# Replacements in an antibody Fv against ribosomal protein uL23

The starting design was an antibody Fv modelled against uL23, a large ribosomal subunit protein from Pseudomonadota. All structures here were computed, and every binding effect is a prediction drawn from them, not a measurement. Residues are numbered sequentially along each chain.

Target: MKQERLLQILLEPVVTEKSTYVAEAGNQAVFKVCRDATKSEIKAAVESLFSVRVLDVNVVNLKGKMKRHGRFYGRRNGSRKAYVRLSEDSRIELSVNP

Starting design: VH: QVQLQQSDAELVKPGASVKISCKASGYTFAEYQLHWAKQKPEQGLEWIGYIFSYFGALKYNEKFKGKATLTADKSSSTAYMQLNSLTSEDSAVYFCKREPISHWGQGTTLTVSS VL: DIQMTQSPASLSVSVGETVTITCRASENIDGLLAWYQQKQGKSPQLLVYAASNLADGVPSRFSGSGSGTQYSLKINSLQSEDFGSYYCQHHYRTSWTFGGGTRLEIK

Modelled complex:
């Protein structure tokens, strides 16, 4: 899979209090991923881009919030997060400001 | 064309620290891994680690944790490797390289001498 | 970490001969192996990536092969510019370990 395609799957790291906790407690990394990414695509992208071994991928789809603008309603686009568990010998450090 | 220009050779005393730079051009710096390797005279190559600025990701060879610190400045397309608590074992040529499809810098010679 | 055993450590051959250099990985690396050439006093240059793909500008007399744990670099009809050192490196999952290198010298 080409580099450009891999970067279309993994959009950005998610660095929050929760994602920092799972990184320390369970050797996990959290990414925002494209809406149609499958678990297997996410696994392949993480393994290729970071040279790591992925044991498990869990995905969460987050609905966009209903947004009112005057009398109109619209739903913003949702997001998709992947919780990626890494093997013991595969460790990456993620940071908001590297 | 991809180019990686490393900083000049360094001669330093034991116990000091040094920061080697690797300035990239000819590609989008943040979108590729930037690796570092060590080569002692008449010896092989050792992988030190990488920085992947797009994701703010770092990975180190366990042998070099505590010895090497990898950073980058995306605005200047420059990667840095700091080596701490230098000893004669750290005297080597250090290379940066971009991955995937490797392109190597010219190397930076570090000499640690009392 | 995955150990890379490269052989031979050195080789003395004549121009026009054919040479094979091998790397053995301590475990399966799924063909994720690169070969580099390093001339005296220069940085390494990529020859082969992903076991068998020639990098741009590399002469067709070079070829890479292998899978699983066994990999080879073959040089047909050696030219004078081919002398130097050769290294393999795996690009698989954990630390990216190099082989010990092969010094190719003129006989």
């Amino acid at each position: 899979m080409k580099q450009e395609r891999l970067l279309q799957i993994l959009l950005e790291p998610v660095v929050t209090e929760k994602s920092t906790y799972v990184a320390e407690a369970g050797n996990q990394a959290v990414f925002k991923v494209c809406r149609d990414a499958t678990k297997s695509e996410i696994k392949a992208a993480v393994e290729s881009l970071f040279s790591v071994r992925v044991l498990d991928v869990n995905v969460v789809n987050l609905k966009g919030k209903m947004k009112r603008h005057g009398r109109f309603y619209g739903r913003r686009n949702g997001s998709r997060k992947a919780y990626v568990r890494l093997s013991e010998d595969s460790r990456i450090e993620l940071s908001v400001n590297p | 064309q991809v180019q990686l220009q490393q900083s000049d050779a360094e001669l330093v005393k034991p116990g000091a620290s040094v920061k080697i730079s690797c300035k990239a051009s000819g590609y989008t710096f943040a979108e590729y891994q930037l690796h570092w390797a060590k080569q002692k005279p008449e010896q092989g190559l050792e992988w030190i680690g990488y920085i992947f600025s797009y994701f703010g990701a770092l990975k180190y060879n366990e042998k070099f944790k505590g010895k090497a610190t990898l950073t980058a400045d995306k605005s200047s397309s420059t990667a840095y490797m700091q080596l701490n608590s230098l000893t004669s074992e750290d005297s080597a040529v250090y290379f940066c390289k971009r991955e995937p499809i490797s392109h190597w810098g010219q190397g930076t010679t570090l000499t640690v001498s009392s | 970490d995955i150990q890379m055993t490269q052989s031979p450590a050195s080789l003395s051959v004549s121009v026009g001969e054919t040479v094979t250099i091998t790397c053995r990985a301590s475990e399966n690396i799924d063909g994720l192996l690169a070969w580099y050439q390093q001339k005296q006093g220069k940085s390494p240059q990529l020859l082969v990536y992903a076991a068998s793909n020639l990098a741009d500008g590399v002469p067709s007399r070079f070829s890479g092969s292998g899978s699983g744990t066994q990999y080879s670099l073959k040089i047909n009809s050696l030219q004078s510019e081919d002398f130097g050192s050769y290294y393999c490196q795996h690009h698989y999952r954990t630390s990216w370990t190099f082989g010990g290198g092969t010094r190719l010298e003129i006989k």

Heavy-chain CDR-H2 made much of the contact. Its Phe55 lay against target Leu7, Leu10, Glu12, Phe31, Leu49 and Phe50, a mostly hydrophobic patch, while its Gly56 and Leu58 paired backbone to backbone with a target strand at Ser95 and Glu93. CDR-H1 and CDR-H3 met the helix carrying target Gln3, and light-chain CDR-L3 covered target Ser51 to Arg53 and Asp89.

## Heavy-chain Phe55→His + Leu58→Tyr

This mutant was predicted to bind far more weakly than the starting design. It had no reliable pose, so its contacts could not be read. Histidine is more polar than phenylalanine and may have suited the hydrophobic patch poorly, though the tyrosine could also have contributed.

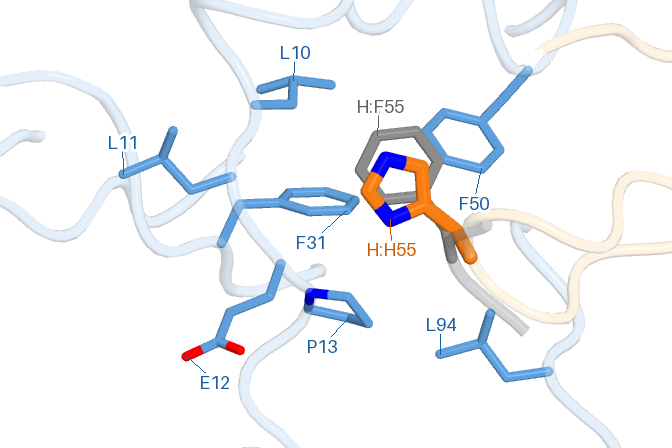
Heavy-chain Phe55→His near target Leu10, Phe31 and Phe50, with the old side chain gray, the new one orange and target residues blue. Throughout, dashed lines are the polar contacts of just the one model drawn; the text goes by what most predictions agree on, which may be fewer bonds.

## Light-chain Thr94→Leu + Trp96→Phe

The pair was likely detrimental to binding, and the model settled on no clear pose. Thr94 had rested against target Asp89, and Trp96 had hydrogen-bonded to target Ser51. Both replacements removed a hydrogen-bonding group, plausibly a poor trade on this polar surface.

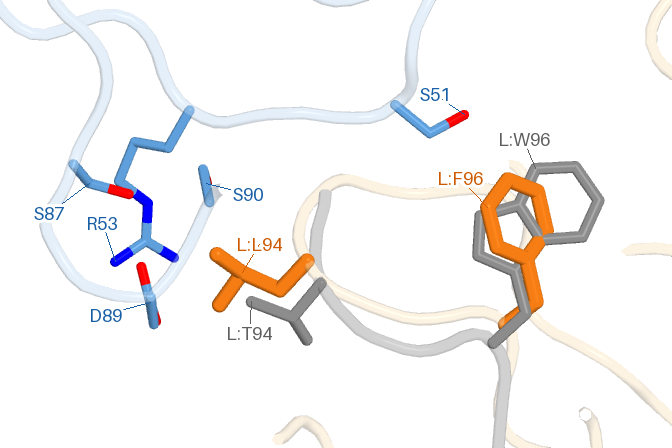
Light-chain Thr94→Leu + Trp96→Phe near target Ser51, Arg53 and Asp89.

## Heavy-chain Leu58→His + Pro100→His

We would expect weaker binding from this mutant, whose placement was uncertain. Leu58 had bonded to target Glu93 through its backbone, which histidine could in principle also do. Pro100 had touched target Gln3, and losing its ring may have loosened CDR-H3.

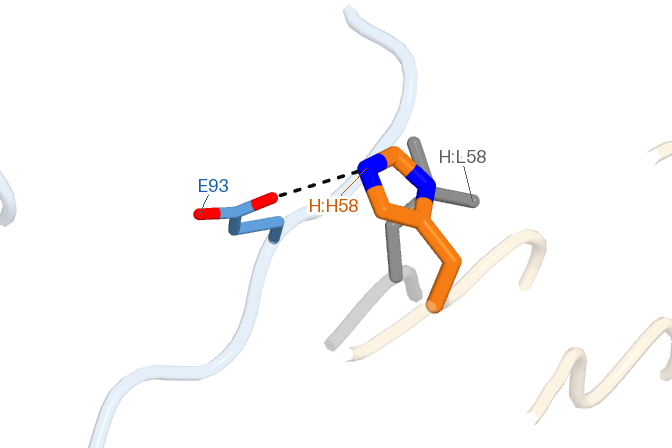
Heavy-chain Leu58→His beside target Glu93.

## Heavy-chain Tyr54→Ser + Gly56→Asp

The model expected greatly diminished binding and gave no dependable pose. Serine is too short to cover target Leu7 as Tyr54 had. Aspartate added bulk and charge where Gly56 had approached the backbone of target Ser95, so either change could have been costly.

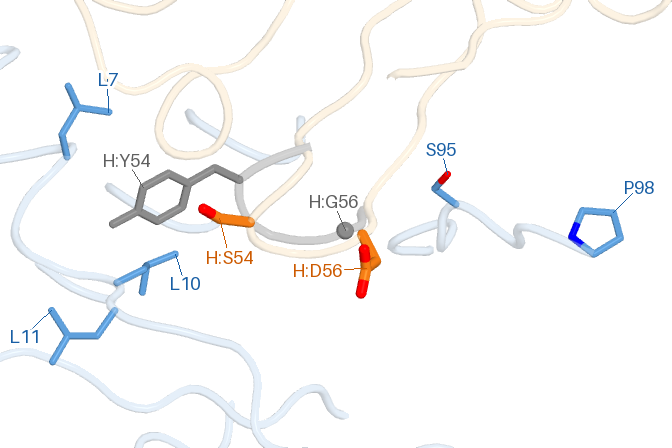
Heavy-chain Tyr54→Ser + Gly56→Asp near target Leu7 and Ser95.

## Heavy-chain Tyr50→Asp + light-chain Thr94→Asn

The working design remained the better predicted binder, and the mutant could not be placed reliably. Tyr50 had lain against target Phe50 and hydrogen-bonded to its backbone, a role ill suited to a short, charged aspartate. The effect of asparagine near target Asp89 could not be separated.

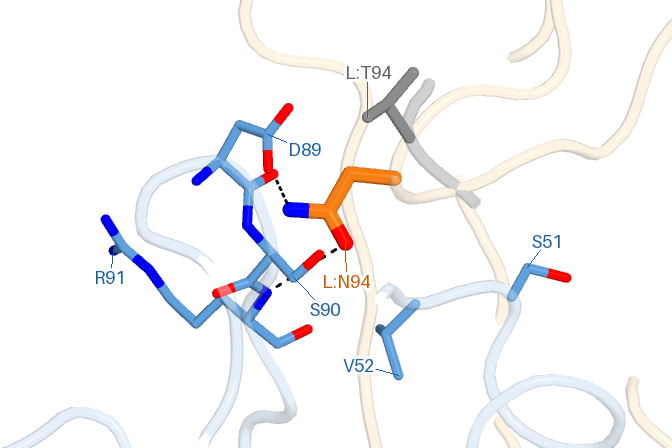
Light-chain Thr94→Asn near target Ser51 and Asp89.

## Heavy-chain Gln33→Tyr + Phe55→Met

These replacements greatly weakened the predicted association, leaving the pose unresolved. Gln33 had hydrogen-bonded to the backbone of target Leu49, which a bulky tyrosine might not manage. Methionine kept position 55 hydrophobic but lacked the flat ring.

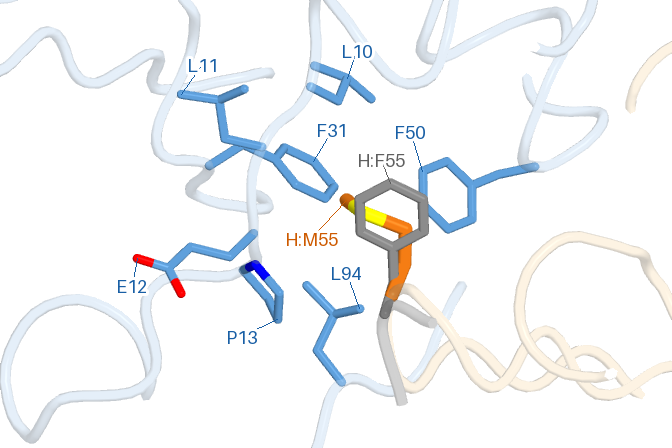
Heavy-chain Phe55→Met, laid onto the earlier design's pose, near target Phe31 and Phe50.

## Heavy-chain Phe55→Lys + light-chain Arg93→Trp

Predicted affinity declined steeply, and no trustworthy pose emerged. Lysine put a charge where Phe55 had met mostly hydrophobic side chains. Tryptophan could not preserve Arg93's salt bridge with target Glu47, although it removed a positive charge close to target Arg53.

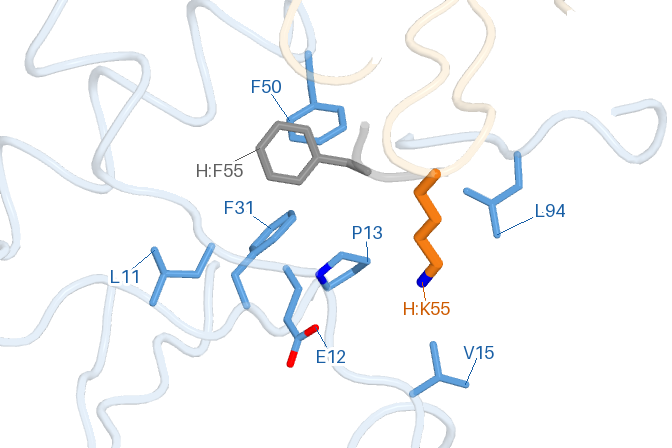
Heavy-chain Phe55→Lys near target Glu12, Phe31 and Phe50.

## Heavy-chain Tyr32→His + Phe55→Leu

This pair was likely very harmful to binding, again without a settled pose. Tyr32 had only grazed target Gln3, so suspicion fell mainly on position 55. Hydrophobicity alone may have been insufficient there without phenylalanine's size and shape.

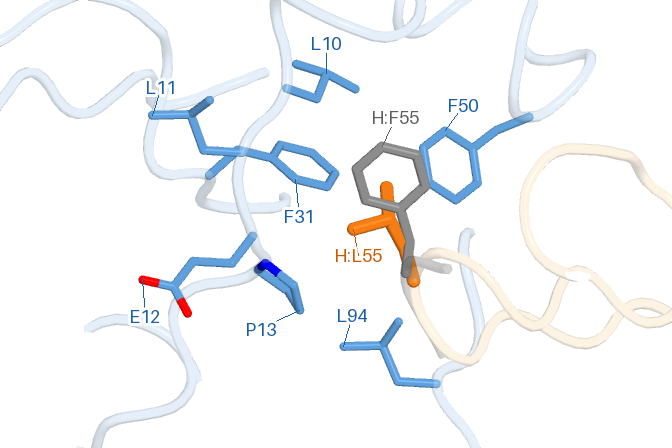
Heavy-chain Phe55→Leu near target Leu10, Phe31 and Phe50.

## Heavy-chain Gln33→Trp + Gly56→Trp

We would expect much weaker binding here, and the model found no convincing placement. Both original residues had hydrogen-bonded to the target backbone, Gln33 at Leu49 and Gly56 at Ser95. Large indole rings may have prevented such close approach.

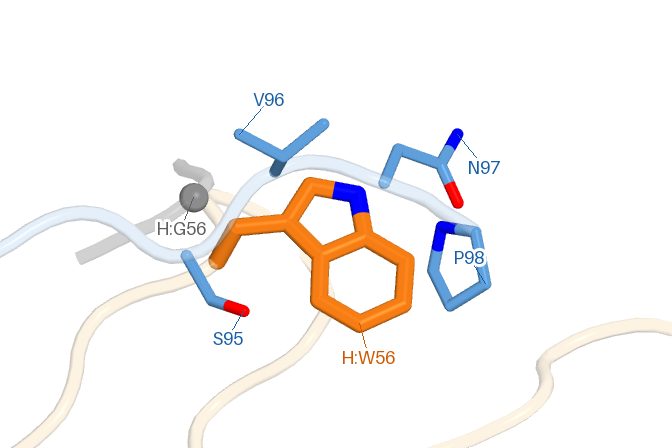
Heavy-chain Gly56→Trp near target Ser95 and Pro98.

## Heavy-chain Leu58→Phe + light-chain His91→Thr

The model expected improved binding, and this mutant became the working design. Phe58 kept the backbone bond to target Glu93 and added packing along Glu93, Leu94 and Ser95. Thr91 brushed target Ser51, whereas histidine had made no steady contact.

Light-chain Arg93 gained a backbone bond with target Ser51 and contact with Asp89, and heavy-chain Tyr32 settled against target Gln3. Heavy-chain Tyr50 lost its hold on target Phe50, and Lys59 its bond to target Ser51. The broader strand coverage may have helped, but neither replacement was tested alone.

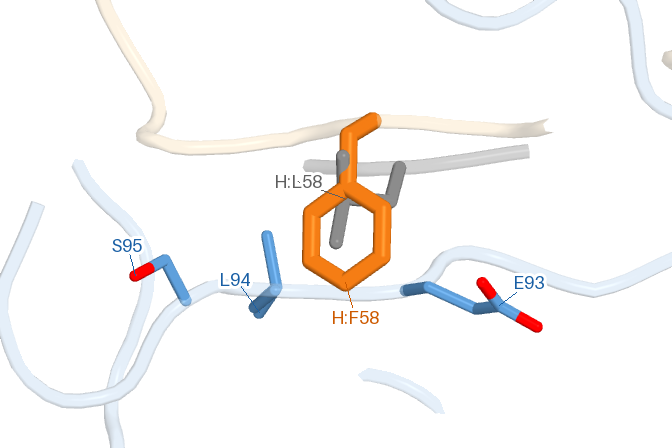
Heavy-chain Leu58→Phe beside target Glu93, Leu94 and Ser95.

## Heavy-chain Phe58→Ile + light-chain Gly31→Asn

The working design was predicted to be the better binder. Ile58 retained the backbone bond to target Glu93 but lost the ring's packing, and light-chain position 31 made no steady contact either way. Light-chain Arg93 gained a salt bridge with target Glu47 but lost its bond to Ser51. Heavy-chain Tyr50 returned to target Phe50, apparently without offsetting the losses.

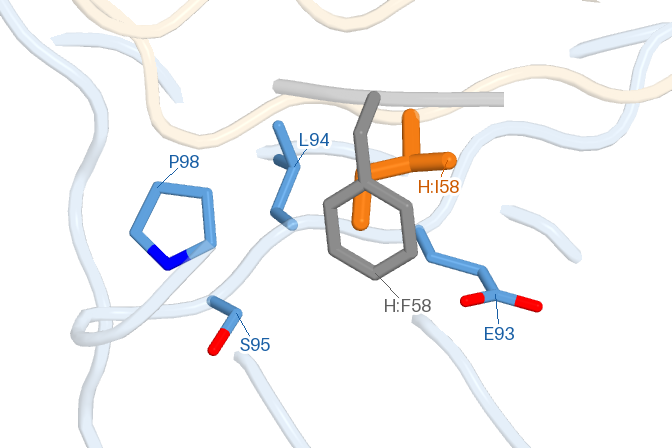
Heavy-chain Phe58→Ile near target Glu93, Leu94, Ser95 and Pro98.

## Heavy-chain Phe58→Ile + Ile101→Leu

This combination weakened the predicted association. The strand packing again disappeared, while position 101 had no steady target contact before or after. Heavy-chain Tyr50 regained target Phe50, but light-chain Arg93 lost both its backbone bond with target Ser51 and its salt bridge with Asp89, which may have added to the cost.

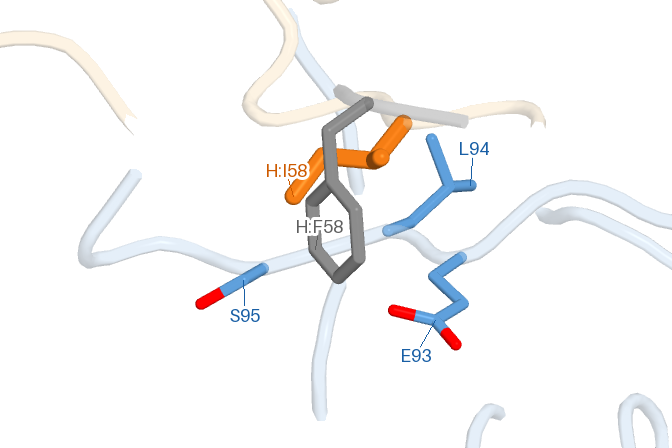
Heavy-chain Phe58→Ile beside target Glu93, Leu94 and Ser95.

## Heavy-chain Pro100→Arg + light-chain Tyr92→Val

Predicted affinity fell below the working design's. Arg100 replaced proline's packing with hydrogen bonds to target Gln3 and Ser48, while Val92 lost tyrosine's faint contact with target Arg53. Heavy-chain Phe55 slipped off target Phe31, and light-chain Trp96 stopped packing against target Ser51. The new hydrogen bonds, which compete with water, seemingly did not compensate.

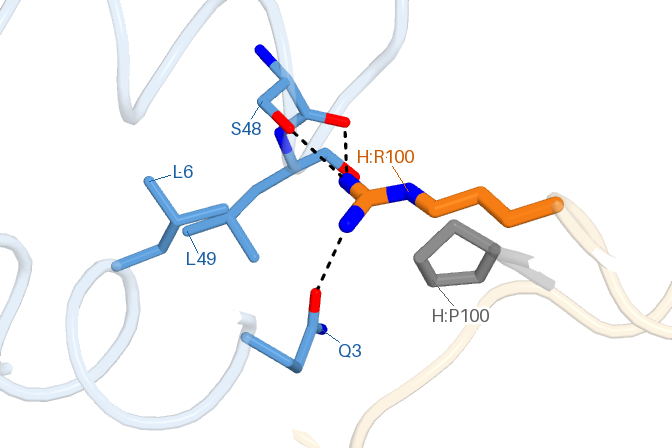
Heavy-chain Pro100→Arg near target Gln3 and Ser48.

## Heavy-chain Tyr50→Met + Phe55→Lys

These replacements were likely to be severely detrimental to binding, and the pose was undetermined. Tyr50 now only skimmed target Phe50, whereas Phe55 covered its original patch plus target Pro13. Burying a charge there was the more obvious liability.

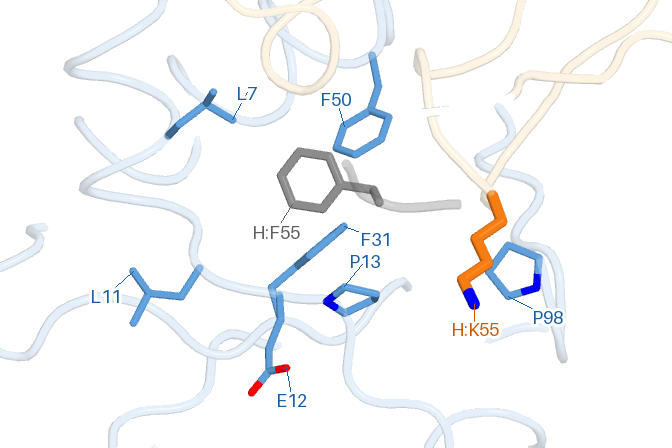
Heavy-chain Phe55→Lys, laid onto the earlier design's pose, near target Pro13, Phe31 and Phe50.

## Heavy-chain Phe58→Ile + light-chain Ser95→Pro

We would expect much stronger binding from this mutant, which became the working design. Ile58 again kept only the backbone bond to target Glu93, and light-chain position 95 made no steady contact as serine or proline. Nearby, light-chain Tyr92 gained packing and a backbone hydrogen bond with target Arg53. Light-chain Trp96 hydrogen-bonded to target Ser51, while Arg93 lost its backbone bond there.

Because Phe58→Ile had accompanied predicted declines with other partners, proline was the likelier source of the gain, perhaps by stiffening CDR-L3 in a favorable shape. It was not tested alone, however.

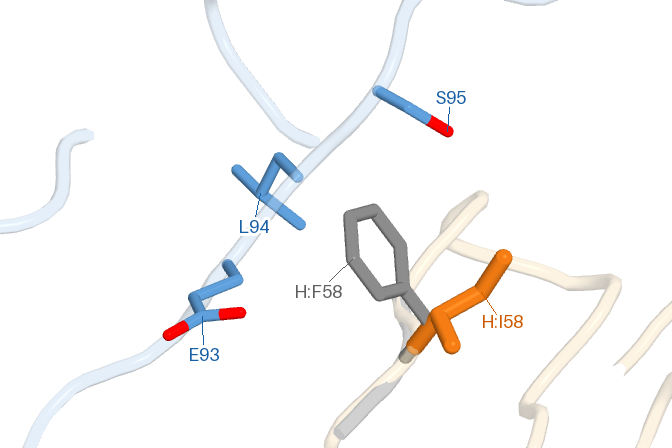
Heavy-chain Phe58→Ile alongside target Glu93, Leu94 and Ser95.

## Heavy-chain Tyr50→Met + Lys59→His

The model expected sharply diminished binding. Position 50 exchanged a faint contact with target Phe50 for one with Leu49. His59 gave up lysine's salt bridge with target Glu93 for a hydrogen bond to the backbone of target Arg91, and heavy-chain Phe55 lost target Leu7 and Leu49. Both the charge pairing and the hydrophobic packing therefore appeared to suffer.

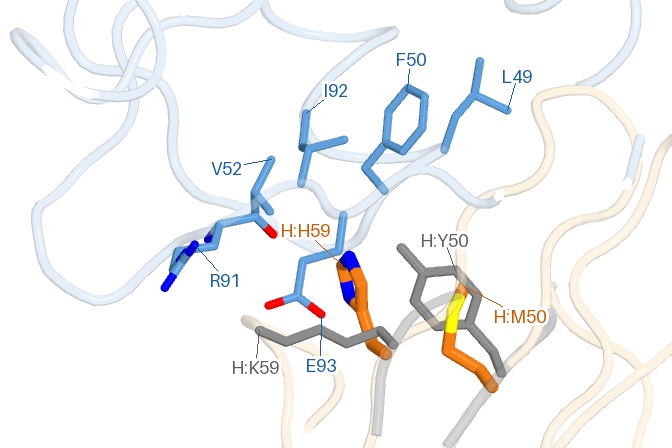
Heavy-chain Tyr50→Met + Lys59→His near target Leu49, Phe50, Arg91 and Glu93.

## Heavy-chain Phe52→Trp + Pro100→Thr

The working design was by far the better predicted binder, and the mutant had no credible pose. Phe52 had fitted against target Leu49 and Phe50, where tryptophan may have been too large. Threonine also removed the proline ring that had met target Gln3.

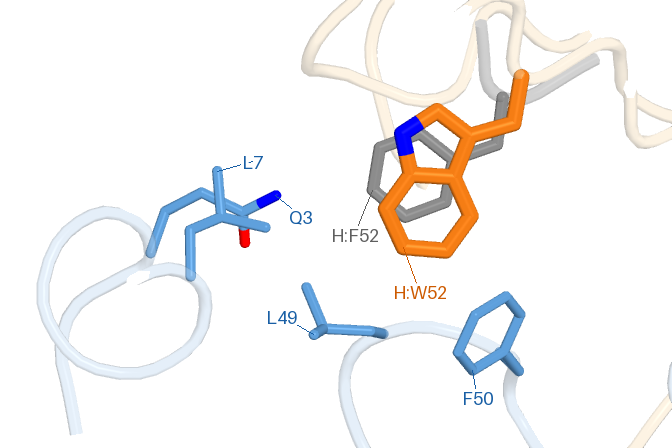
Heavy-chain Phe52→Trp, laid onto the earlier design's pose, near target Leu49 and Phe50.

## The final design

The best design carried heavy-chain Leu58→Ile and light-chain His91→Thr + Ser95→Pro. It was predicted to bind far better than the start, with a confidently modelled interface.

Final design: VH: QVQLQQSDAELVKPGASVKISCKASGYTFAEYQLHWAKQKPEQGLEWIGYIFSYFGAIKYNEKFKGKATLTADKSSSTAYMQLNSLTSEDSAVYFCKREPISHWGQGTTLTVSS VL: DIQMTQSPASLSVSVGETVTITCRASENIDGLLAWYQQKQGKSPQLLVYAASNLADGVPSRFSGSGSGTQYSLKINSLQSEDFGSYYCQHTYRTPWTFGGGTRLEIK

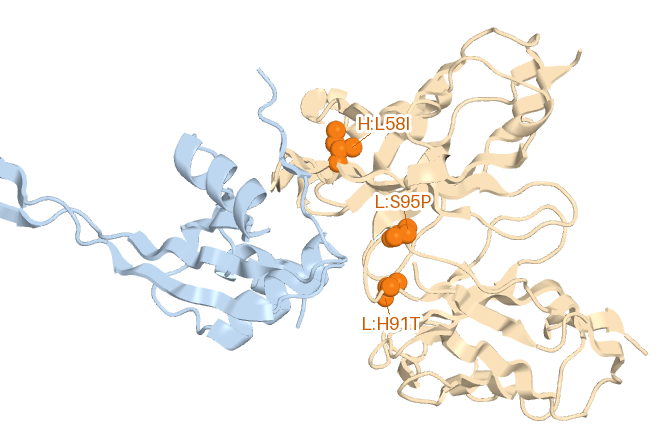
The final complex, with the target pale blue, the binder pale orange and side chains that differ from the start as orange spheres.

## What this target wants from a binder

The predictions favor aromatic packing on the patch around target Leu7, Phe31, Leu49 and Phe50, centered on heavy-chain Phe55 and flanked by Phe52 and Tyr54. Every mutant that replaced Phe55 fared far worse, although each carried a second change.

Along the target strand, they favor backbone pairing through heavy-chain Gly56 and a hydrophobic residue at 58, with Lys59 opposite target Glu93. Heavy-chain Gln33 supplied a hydrogen bond to target Leu49, and Pro100 packed against target Gln3.

On the polar side, they favor a CDR-L3 with Pro95, which presented light-chain Tyr92 to target Arg53, Arg93 to target Asp89, and Thr94 and Trp96 to target Ser51.

The paired replacements suggest avoiding charge or smaller side chains at heavy-chain 55, extra bulk at heavy-chain 33, 52 and 56, and the loss of heavy-chain Tyr50, Lys59 or Pro100.